Shaping a minibinder against a MarR family regulator

The binder covers a patch of a MarR family transcriptional regulator where two strands, neighboring loops and parts of helices meet. Leucine and proline offer nonpolar surface there, among charged side chains and exposed backbone. The binder, 72 residues long, lays two helices against it.

Target sequence: MTEDELFNRRTLGMRMAMVVRQWRAIIDDAVTDTGLTQSSWTVMMQLSLLGDNVSVSELAEVQGIELPPLMRTLAQLEKQGYLLRTISPYDKRCRLLQLTPKGRALLQTLTEVIEACQQRVTQNIPAADMDTFSNTLNQLACNMRHLRK

Starting binder: SREALKRLVIRLSDIVVAGYQRARAEEEAIEEEEDEDDEEGEERRRAYRRLQQRYFAIARALSRFWERHLPN

Predicted starting complex, target first:
């Protein structure tokens, strides 16, 4: 049985998981020179999206990961000077995060690399097909959020 | 030049981050001291936390300047 035949026999959920793992491996290889782990570049990308003064709890929830491994990644990024953490003046259980200029420079590099990877992965796929896929993906995400309520 | 300004902003950020990290380490050292009636220890901790907040605010201002004026 060919690899393509084996992939096509899997459930939708399994195929999505396999594709995401392959994508992450491609990004890891492409960002090797930065020295960042997958956990580190994933956190950096999420902070770019969520903006300044995101709480650690909010970040953990968005990523769907446990606090202890997230705290280790944040400590490493803070040590390298890419972000800062502070205890909220309004809630001592809450820690706020922000990117430094050095962190924003790293993000610019990461964004360029990730965009190049995405271009290569999708270059043989018609734009109309990618638009349709994007809309379907948005609908799946919406349906799953509703089922979890 | 634009690249020279980027390097300057990163250098300024590194100085501010170092100040933040020193203030955090100083607060942490005070927390390791044990003293049942140490009102001065509490005030020193609060002073270092205010310093951390000041450095955090400066780092945020530098980060927002970068975002507004220095994107690729």

Every structure here is computed, and every change in binding reflects how a structure prediction model rates the interface, with nothing measured. Each trial makes substitutions in the binder and is compared with the running best, initially the starting design.

What happens when Tyr20 changes to Phe and Gln53 to Glu? The modelled interaction gets much stronger, and this becomes the running best. On the first helix, Tyr20 hydrogen bonds to the target's Glu78 and Arg85 backbone. Phe gives up those bonds but keeps target Leu84 and adds Thr86, suggesting that a plain ring suits this strand. Position 53, on the second helix, only grazes the target before and after, though neither substitution is tested alone.

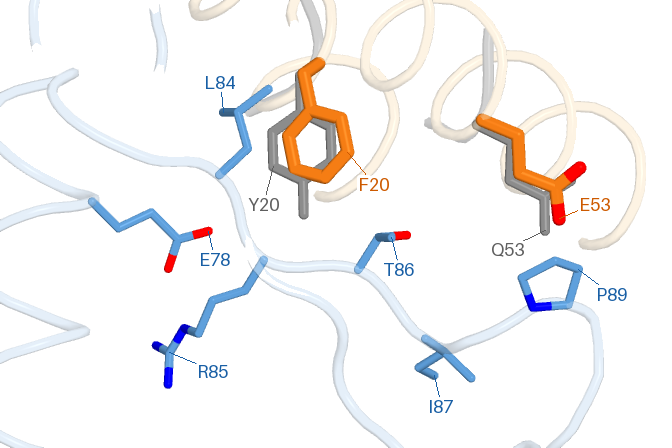
Tyr20 to Phe and Gln53 to Glu near the target's Glu78, Leu84, Thr86 and Pro89, with old side chains gray, new ones orange and target residues blue. Dashes in these pictures mark polar contacts in a single prediction; the description keeps to bonds found in a majority of the models.

How does the design take Glu67 to Trp with Pro71 to Thr? The predicted effect is strongly negative. Trp67 still rests against the target's Arg104 but cannot form Glu's salt bridge, while position 71 brushes target Gln108 either way. Binder Leu70 also loses its backbone hydrogen bond to Gln108, so the bulky ring may disturb the end of the helix.

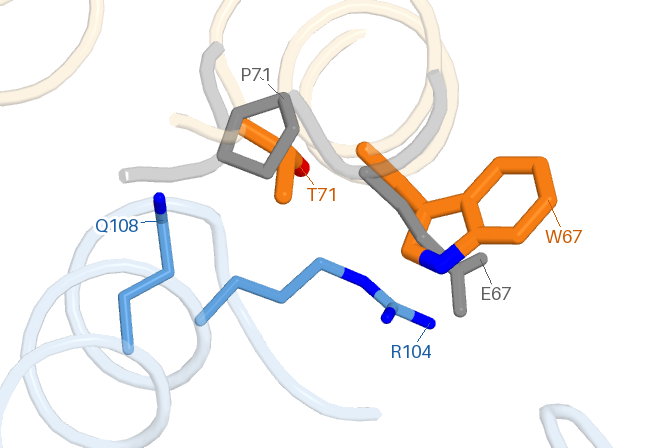
Glu67 to Trp and Pro71 to Thr beside the target's Arg104 and Gln108.

What about Val17 to Leu with Asn72 to Thr? By the model, the variant is far less likely to bind, and it has no reliable placement. In the running best, Val17 sits against the target's Leu84 and Thr100, and the terminal Asn72 hydrogen bonds to target Glu112. The longer Leu may crowd a snug site.

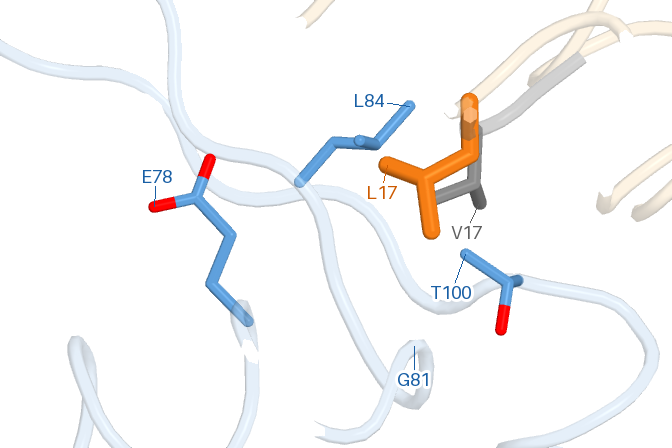
Val17 to Leu among the target's Glu78, Leu84 and Thr100.

Where do Ser13 to Pro and Arg64 to Lys lead? The predicted effect is sharply negative, with no dependable complex. Ser13 normally touches the target's Pro101 and hydrogen bonds to its Lys102 backbone. Proline lacks the hydroxyl and tends to kink helices, making it a likelier cause than Lys64, which keeps the charge that Arg pairs with target Asp52.

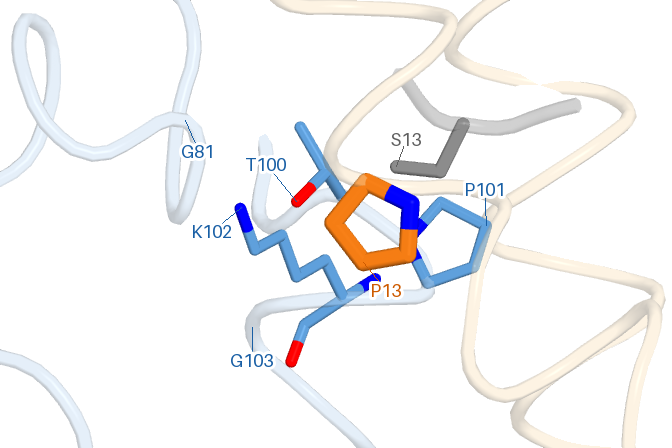
Ser13 to Pro near the target's Pro101 and Lys102, with the variant laid onto the earlier pose.

What follows from Asp14 to Val, Arg60 to Gln, Glu67 to Ile and Leu70 to Met? The modelled interaction gets much weaker, and the binder's position becomes uncertain. Three charged partners go at once: Asp14 for the target's Lys102, Arg60 for its Asn53 and Gln98, and Glu67 for its Arg104. Leu70 bonds to target Gln108 through its backbone, which Met could also do. No single cause stands out.

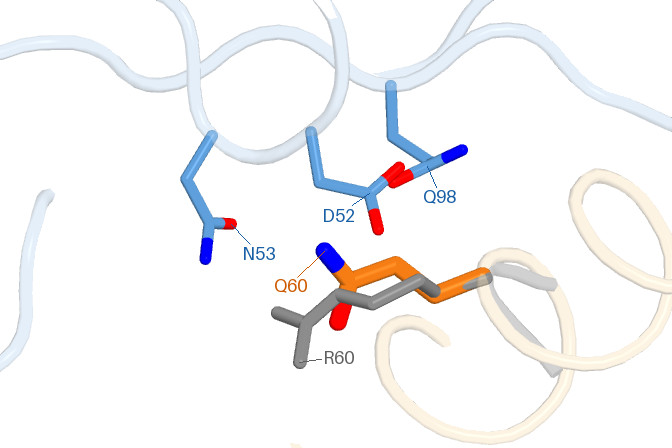
Arg60 to Gln near the target's Asp52, Asn53 and Gln98, with the variant laid onto the earlier pose.

How do Lys6 to Asn and Leu62 to Tyr fare? The model finds binding far less likely and settles on no clear arrangement. Lys6 only skims the target's Gln108, whereas Leu62 lies against its Pro101. A larger ring with a polar tip may fit that nonpolar spot poorly.

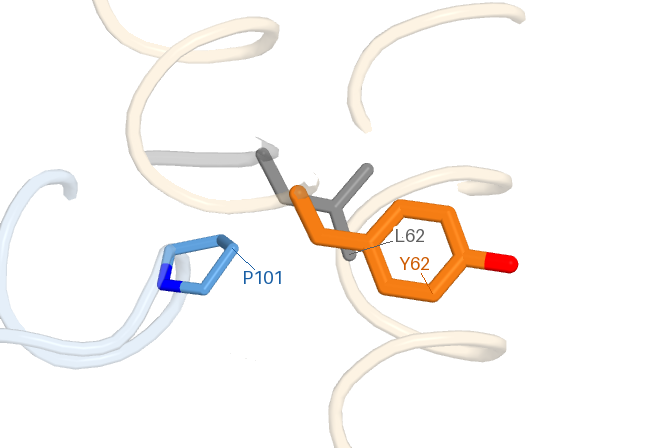
Leu62 to Tyr beside the target's Pro101.

What if Phe20 returns to Tyr, along with Arg64 to His, Trp66 to Met and Glu67 to Tyr? The predicted effect is heavily negative, leaving no trustworthy pose. The variant removes the charges facing the target's Asp52 and Arg104, and the broad Trp66 ring covering its Arg104, Ala105 and Gln108. The starting design docks with Tyr20, so that reversal alone seems an unlikely explanation.

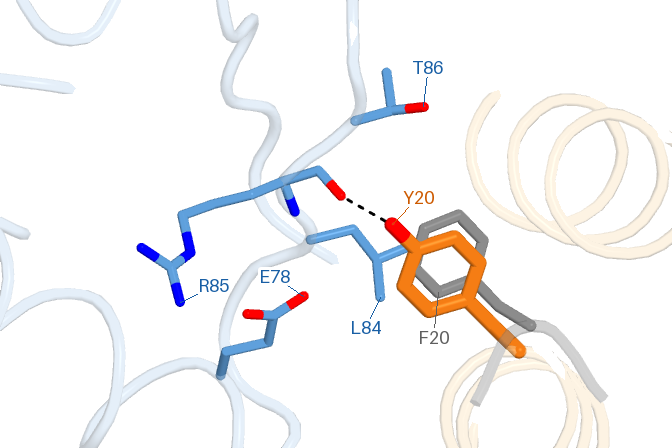
Phe20 to Tyr near the target's Glu78, Leu84, Arg85 and Thr86.

What comes of Glu28 to Arg, Arg64 to Ala, Trp66 to Tyr and Pro71 to Arg? The modelled interaction weakens greatly. Ala64 cannot make the salt bridge to the target's Asp52, and Tyr66 trades target Gln108 for Pro101. Binder Ser13 and Asp14 also let go of target Lys102. Position 28 stays off the interface and 71 stays marginal, which points toward 64 and 66.

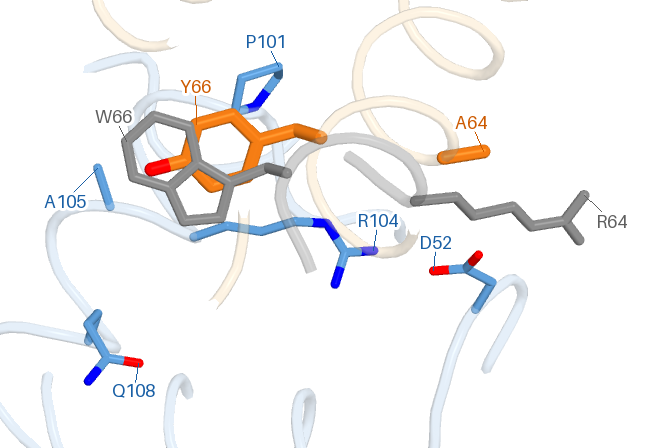
Trp66 to Tyr and Arg64 to Ala with the target's Asp52, Pro101, Arg104 and Gln108.

What do Ile10 to Ala and Glu53 to Phe do? By the model, the design is less likely to bind. Phe53 adds packing on the target's Thr86 and Pro89, but Ala10 loses Ile's light touch on its Lys102 and Ala105. Nearby, binder Ser13 and Asp14 lose their bonds to Lys102. The new ring apparently does not make up for the losses.

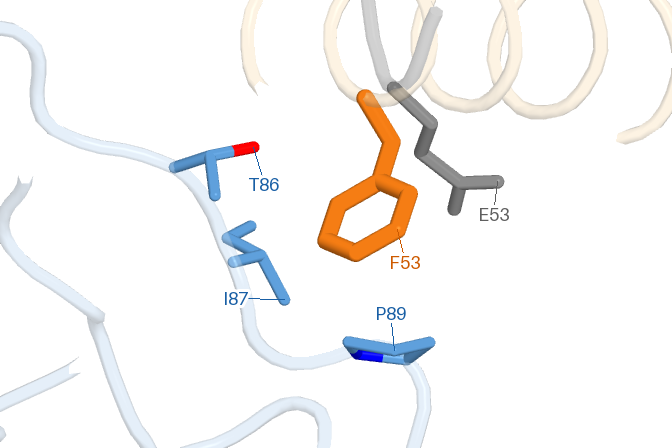
Glu53 to Phe beside the target's Thr86, Ile87 and Pro89.

What results from Val9 to Ile, Ser13 to Glu, Arg24 to Glu and Asn72 to Tyr? The predicted effect is strongly negative, and the model cannot place the binder with confidence. Val9 and Ser13 both grow where they meet the target's Pro101, and Glu24 puts a like charge where Arg pairs with target Glu78. Crowding and repulsion are both plausible, and Asn72's bond to target Glu112 is at stake too.

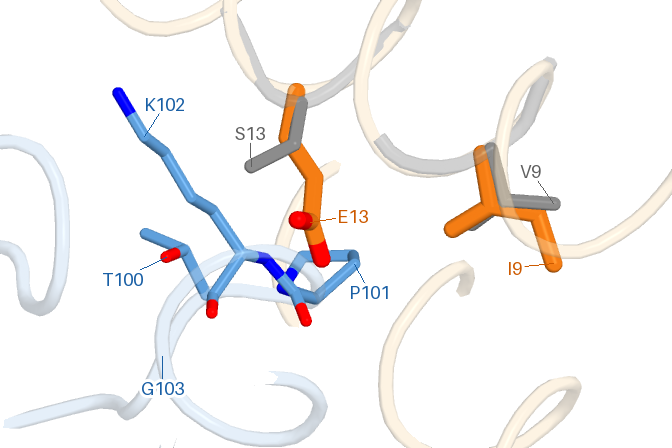
Ser13 to Glu and Val9 to Ile near the target's Pro101 and Lys102, with the variant laid onto the earlier pose.

How about Arg24 to Thr with Trp66 to Tyr? The modelled interaction gets far weaker. Short, neutral Thr24 loses the salt bridge to the target's Glu78. Tyr66 again covers target Pro101 instead of Gln108, and the bonds to target Lys102 again disappear. That repeated pattern hints that the smaller ring changes how the binder sits, though the loss of Arg24 could matter as much.

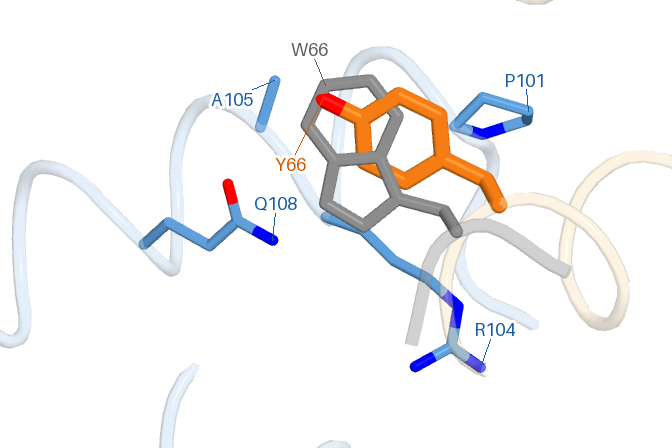
Trp66 to Tyr against the target's Pro101, Arg104, Ala105 and Gln108.

What is the effect of Asp14 to Ser, Glu53 to Gln, Phe56 to His and Leu70 to Phe? Binding becomes much less likely in the model. Phe56 spans the target's Leu84, Thr86, Leu96 and Gln98. The more polar His keeps Thr86 and hydrogen bonds to Gln98 but leaves both leucines, probably a poor exchange. Ser14 loses the salt bridge to target Lys102, Gln53 makes no lasting contact, and Phe70 retains the backbone bond to target Gln108.

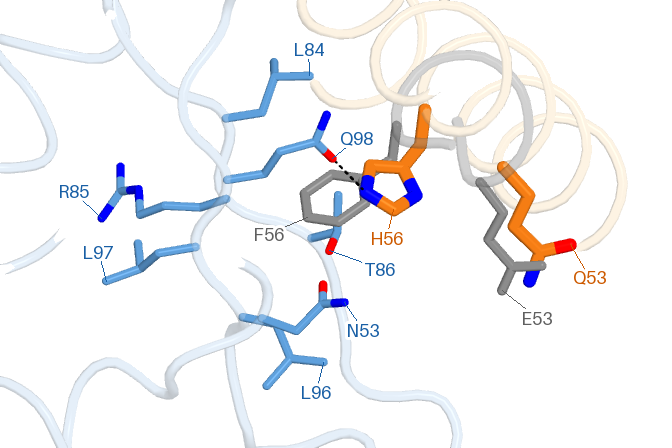
Phe56 to His and Glu53 to Gln near the target's Leu84, Thr86, Leu96 and Gln98.

How does the binder respond to Ile30 to Val, Ala59 to Val, Glu67 to Lys and Pro71 to Ala? The predicted effect is positive, and this becomes the running best. On the second helix, Ala59 hardly reaches the target, while Val packs against its Leu84 and Thr100. Filling that gap is a plausible but untested source of the gain, since position 30 stays off the interface and 71 stays marginal. Lys67 puts a like charge beside target Arg104, and Asp14 parts from target Lys102, so neither salt bridge appears essential.

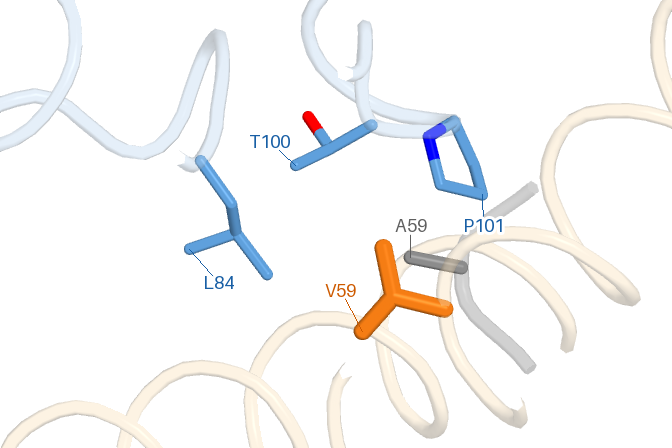
Ala59 to Val among the target's Leu84, Thr100 and Pro101.

What happens with Arg24 to Trp and Leu70 to Trp? The modelled interaction gets much weaker. Neither ring finds a steady contact. Arg24's links to the target's Glu78 and Arg85 backbone vanish, as does Leu70's light touch on target Gln108. The binder shifts, taking Val17 and Phe20 off target Leu84, which suggests that Arg24 helps hold the first helix in place.

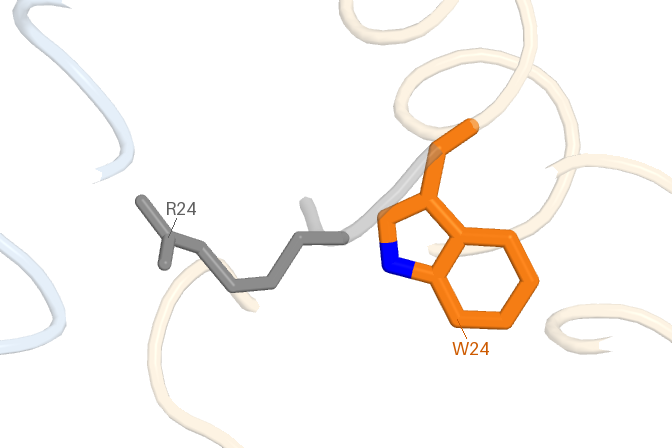
Arg24 to Trp, with the old binder laid onto the new pose and no target residue close enough to draw.

Where do Phe20 to Thr, Arg24 to Tyr, Phe56 to Met and Ser63 to Gln leave the design? It is far less likely to bind, by the model, and its placement is unresolved. Both rings on the target's Leu84 go, along with the charge facing its Glu78. Ser63 hydrogen bonds to the target's Gln98, Arg104 and Leu99 backbone, a close network that the longer Gln may not fit.

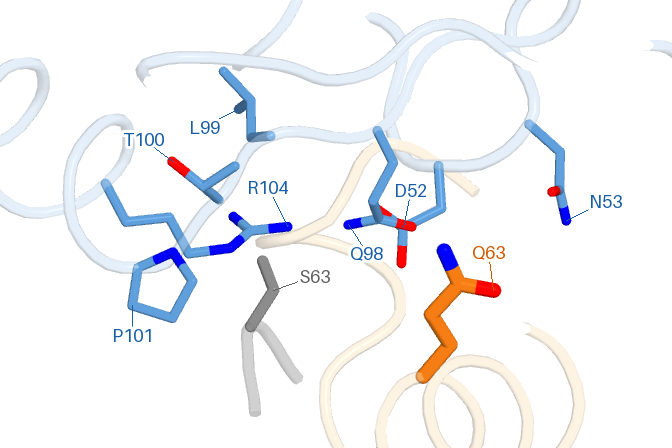
Ser63 to Gln near the target's Gln98, Leu99 and Arg104, with the variant laid onto the earlier pose.

What about Arg24 to Asn, Phe56 to Ser, Lys67 to Asp and Leu70 to Thr? The predicted effect is markedly negative. Asp67 restores a salt bridge to the target's Arg104, and Ser56 hydrogen bonds to its Gln98. However, Phe's packing on target Leu84 and Thr86 is gone, and Asn24 and Thr70 make no stable contact. The new polar bonds seem not to repay these losses.

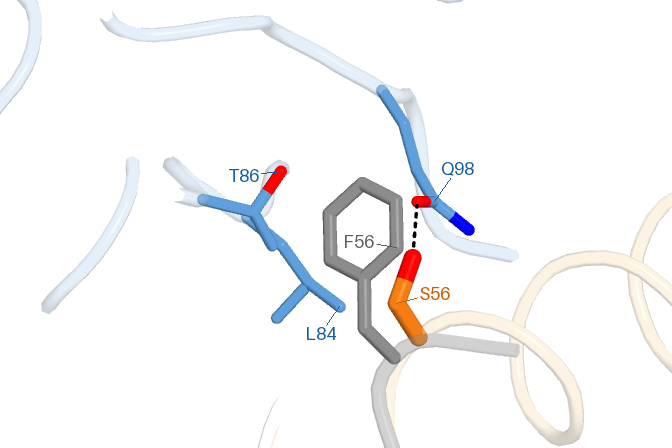
Phe56 to Ser beside the target's Leu84, Thr86 and Gln98.

How do Val9 to Tyr and Ser13 to Thr turn out? The modelled interaction weakens sharply, with no convincing pose. Both original residues lie against the target's Pro101, and both replacements are larger, suggesting little spare room there.

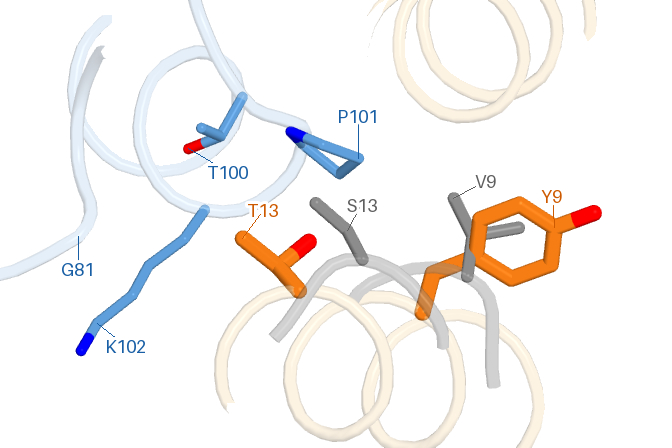
Ser13 to Thr and Val9 to Tyr around the target's Pro101.

What comes of Ser13 to Met, Val17 to Trp, Ser63 to Asp and Trp66 to Tyr? The model makes binding far less likely and gives no reliable complex. Met13 and Trp17 add bulk where small residues meet the target's Pro101 and Leu84. Asp63 cannot donate a hydrogen bond as Ser does, and Tyr66 shrinks the ring covering target Arg104 and Ala105. Any of these could contribute.

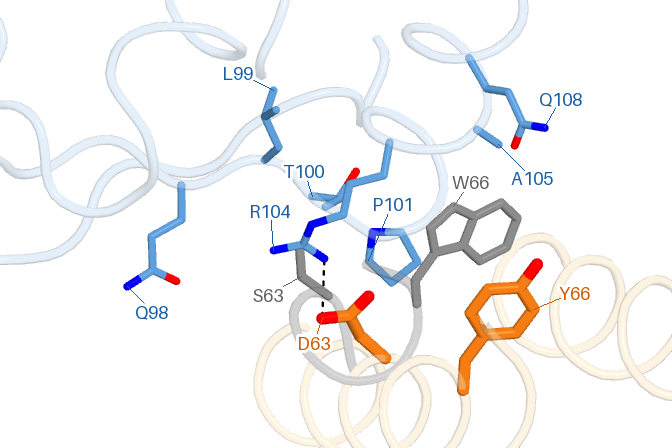
Ser63 to Asp and Trp66 to Tyr near the target's Leu99, Pro101, Arg104 and Ala105.

The best design overall carries Tyr20 to Phe, Ile30 to Val, Gln53 to Glu, Ala59 to Val, Glu67 to Lys and Pro71 to Ala. Its interface is confidently modelled, and it is predicted to be far more likely to bind than the starting design.

Final binder: SREALKRLVIRLSDIVVAGFQRARAEEEAVEEEEDEDDEEGEERRRAYRRLQERYFAIVRALSRFWKRHLAN

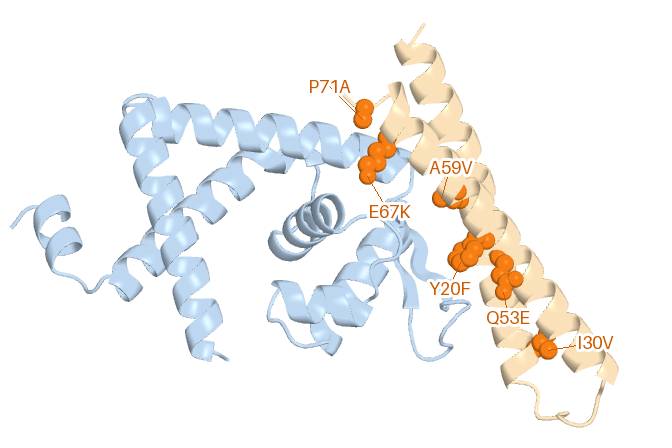
The final complex, with the target pale blue, the binder pale orange and side chains that differ from the start as orange spheres.

What does this target want from a binder? The predictions favor nonpolar cover for its Leu84, from binder Val17, Phe20, Phe56 and Val59. Around its Pro101, they favor compact residues at 9 and 13, with Ile10 alongside and a broad Trp66 extending over target Arg104 and Ala105. The favored polar anchors are Arg24 for target Glu78, Arg64 for target Asp52, and a small Ser63 for the target's Gln98, Arg104 and Leu99 backbone, while position 67 need not be acidic. Since substitutions always come in groups, these preferences are inferences. The predictions argue against added bulk at 9, 13 and 17, polar replacements for Phe56, smaller side chains at 66, and giving up either arginine anchor.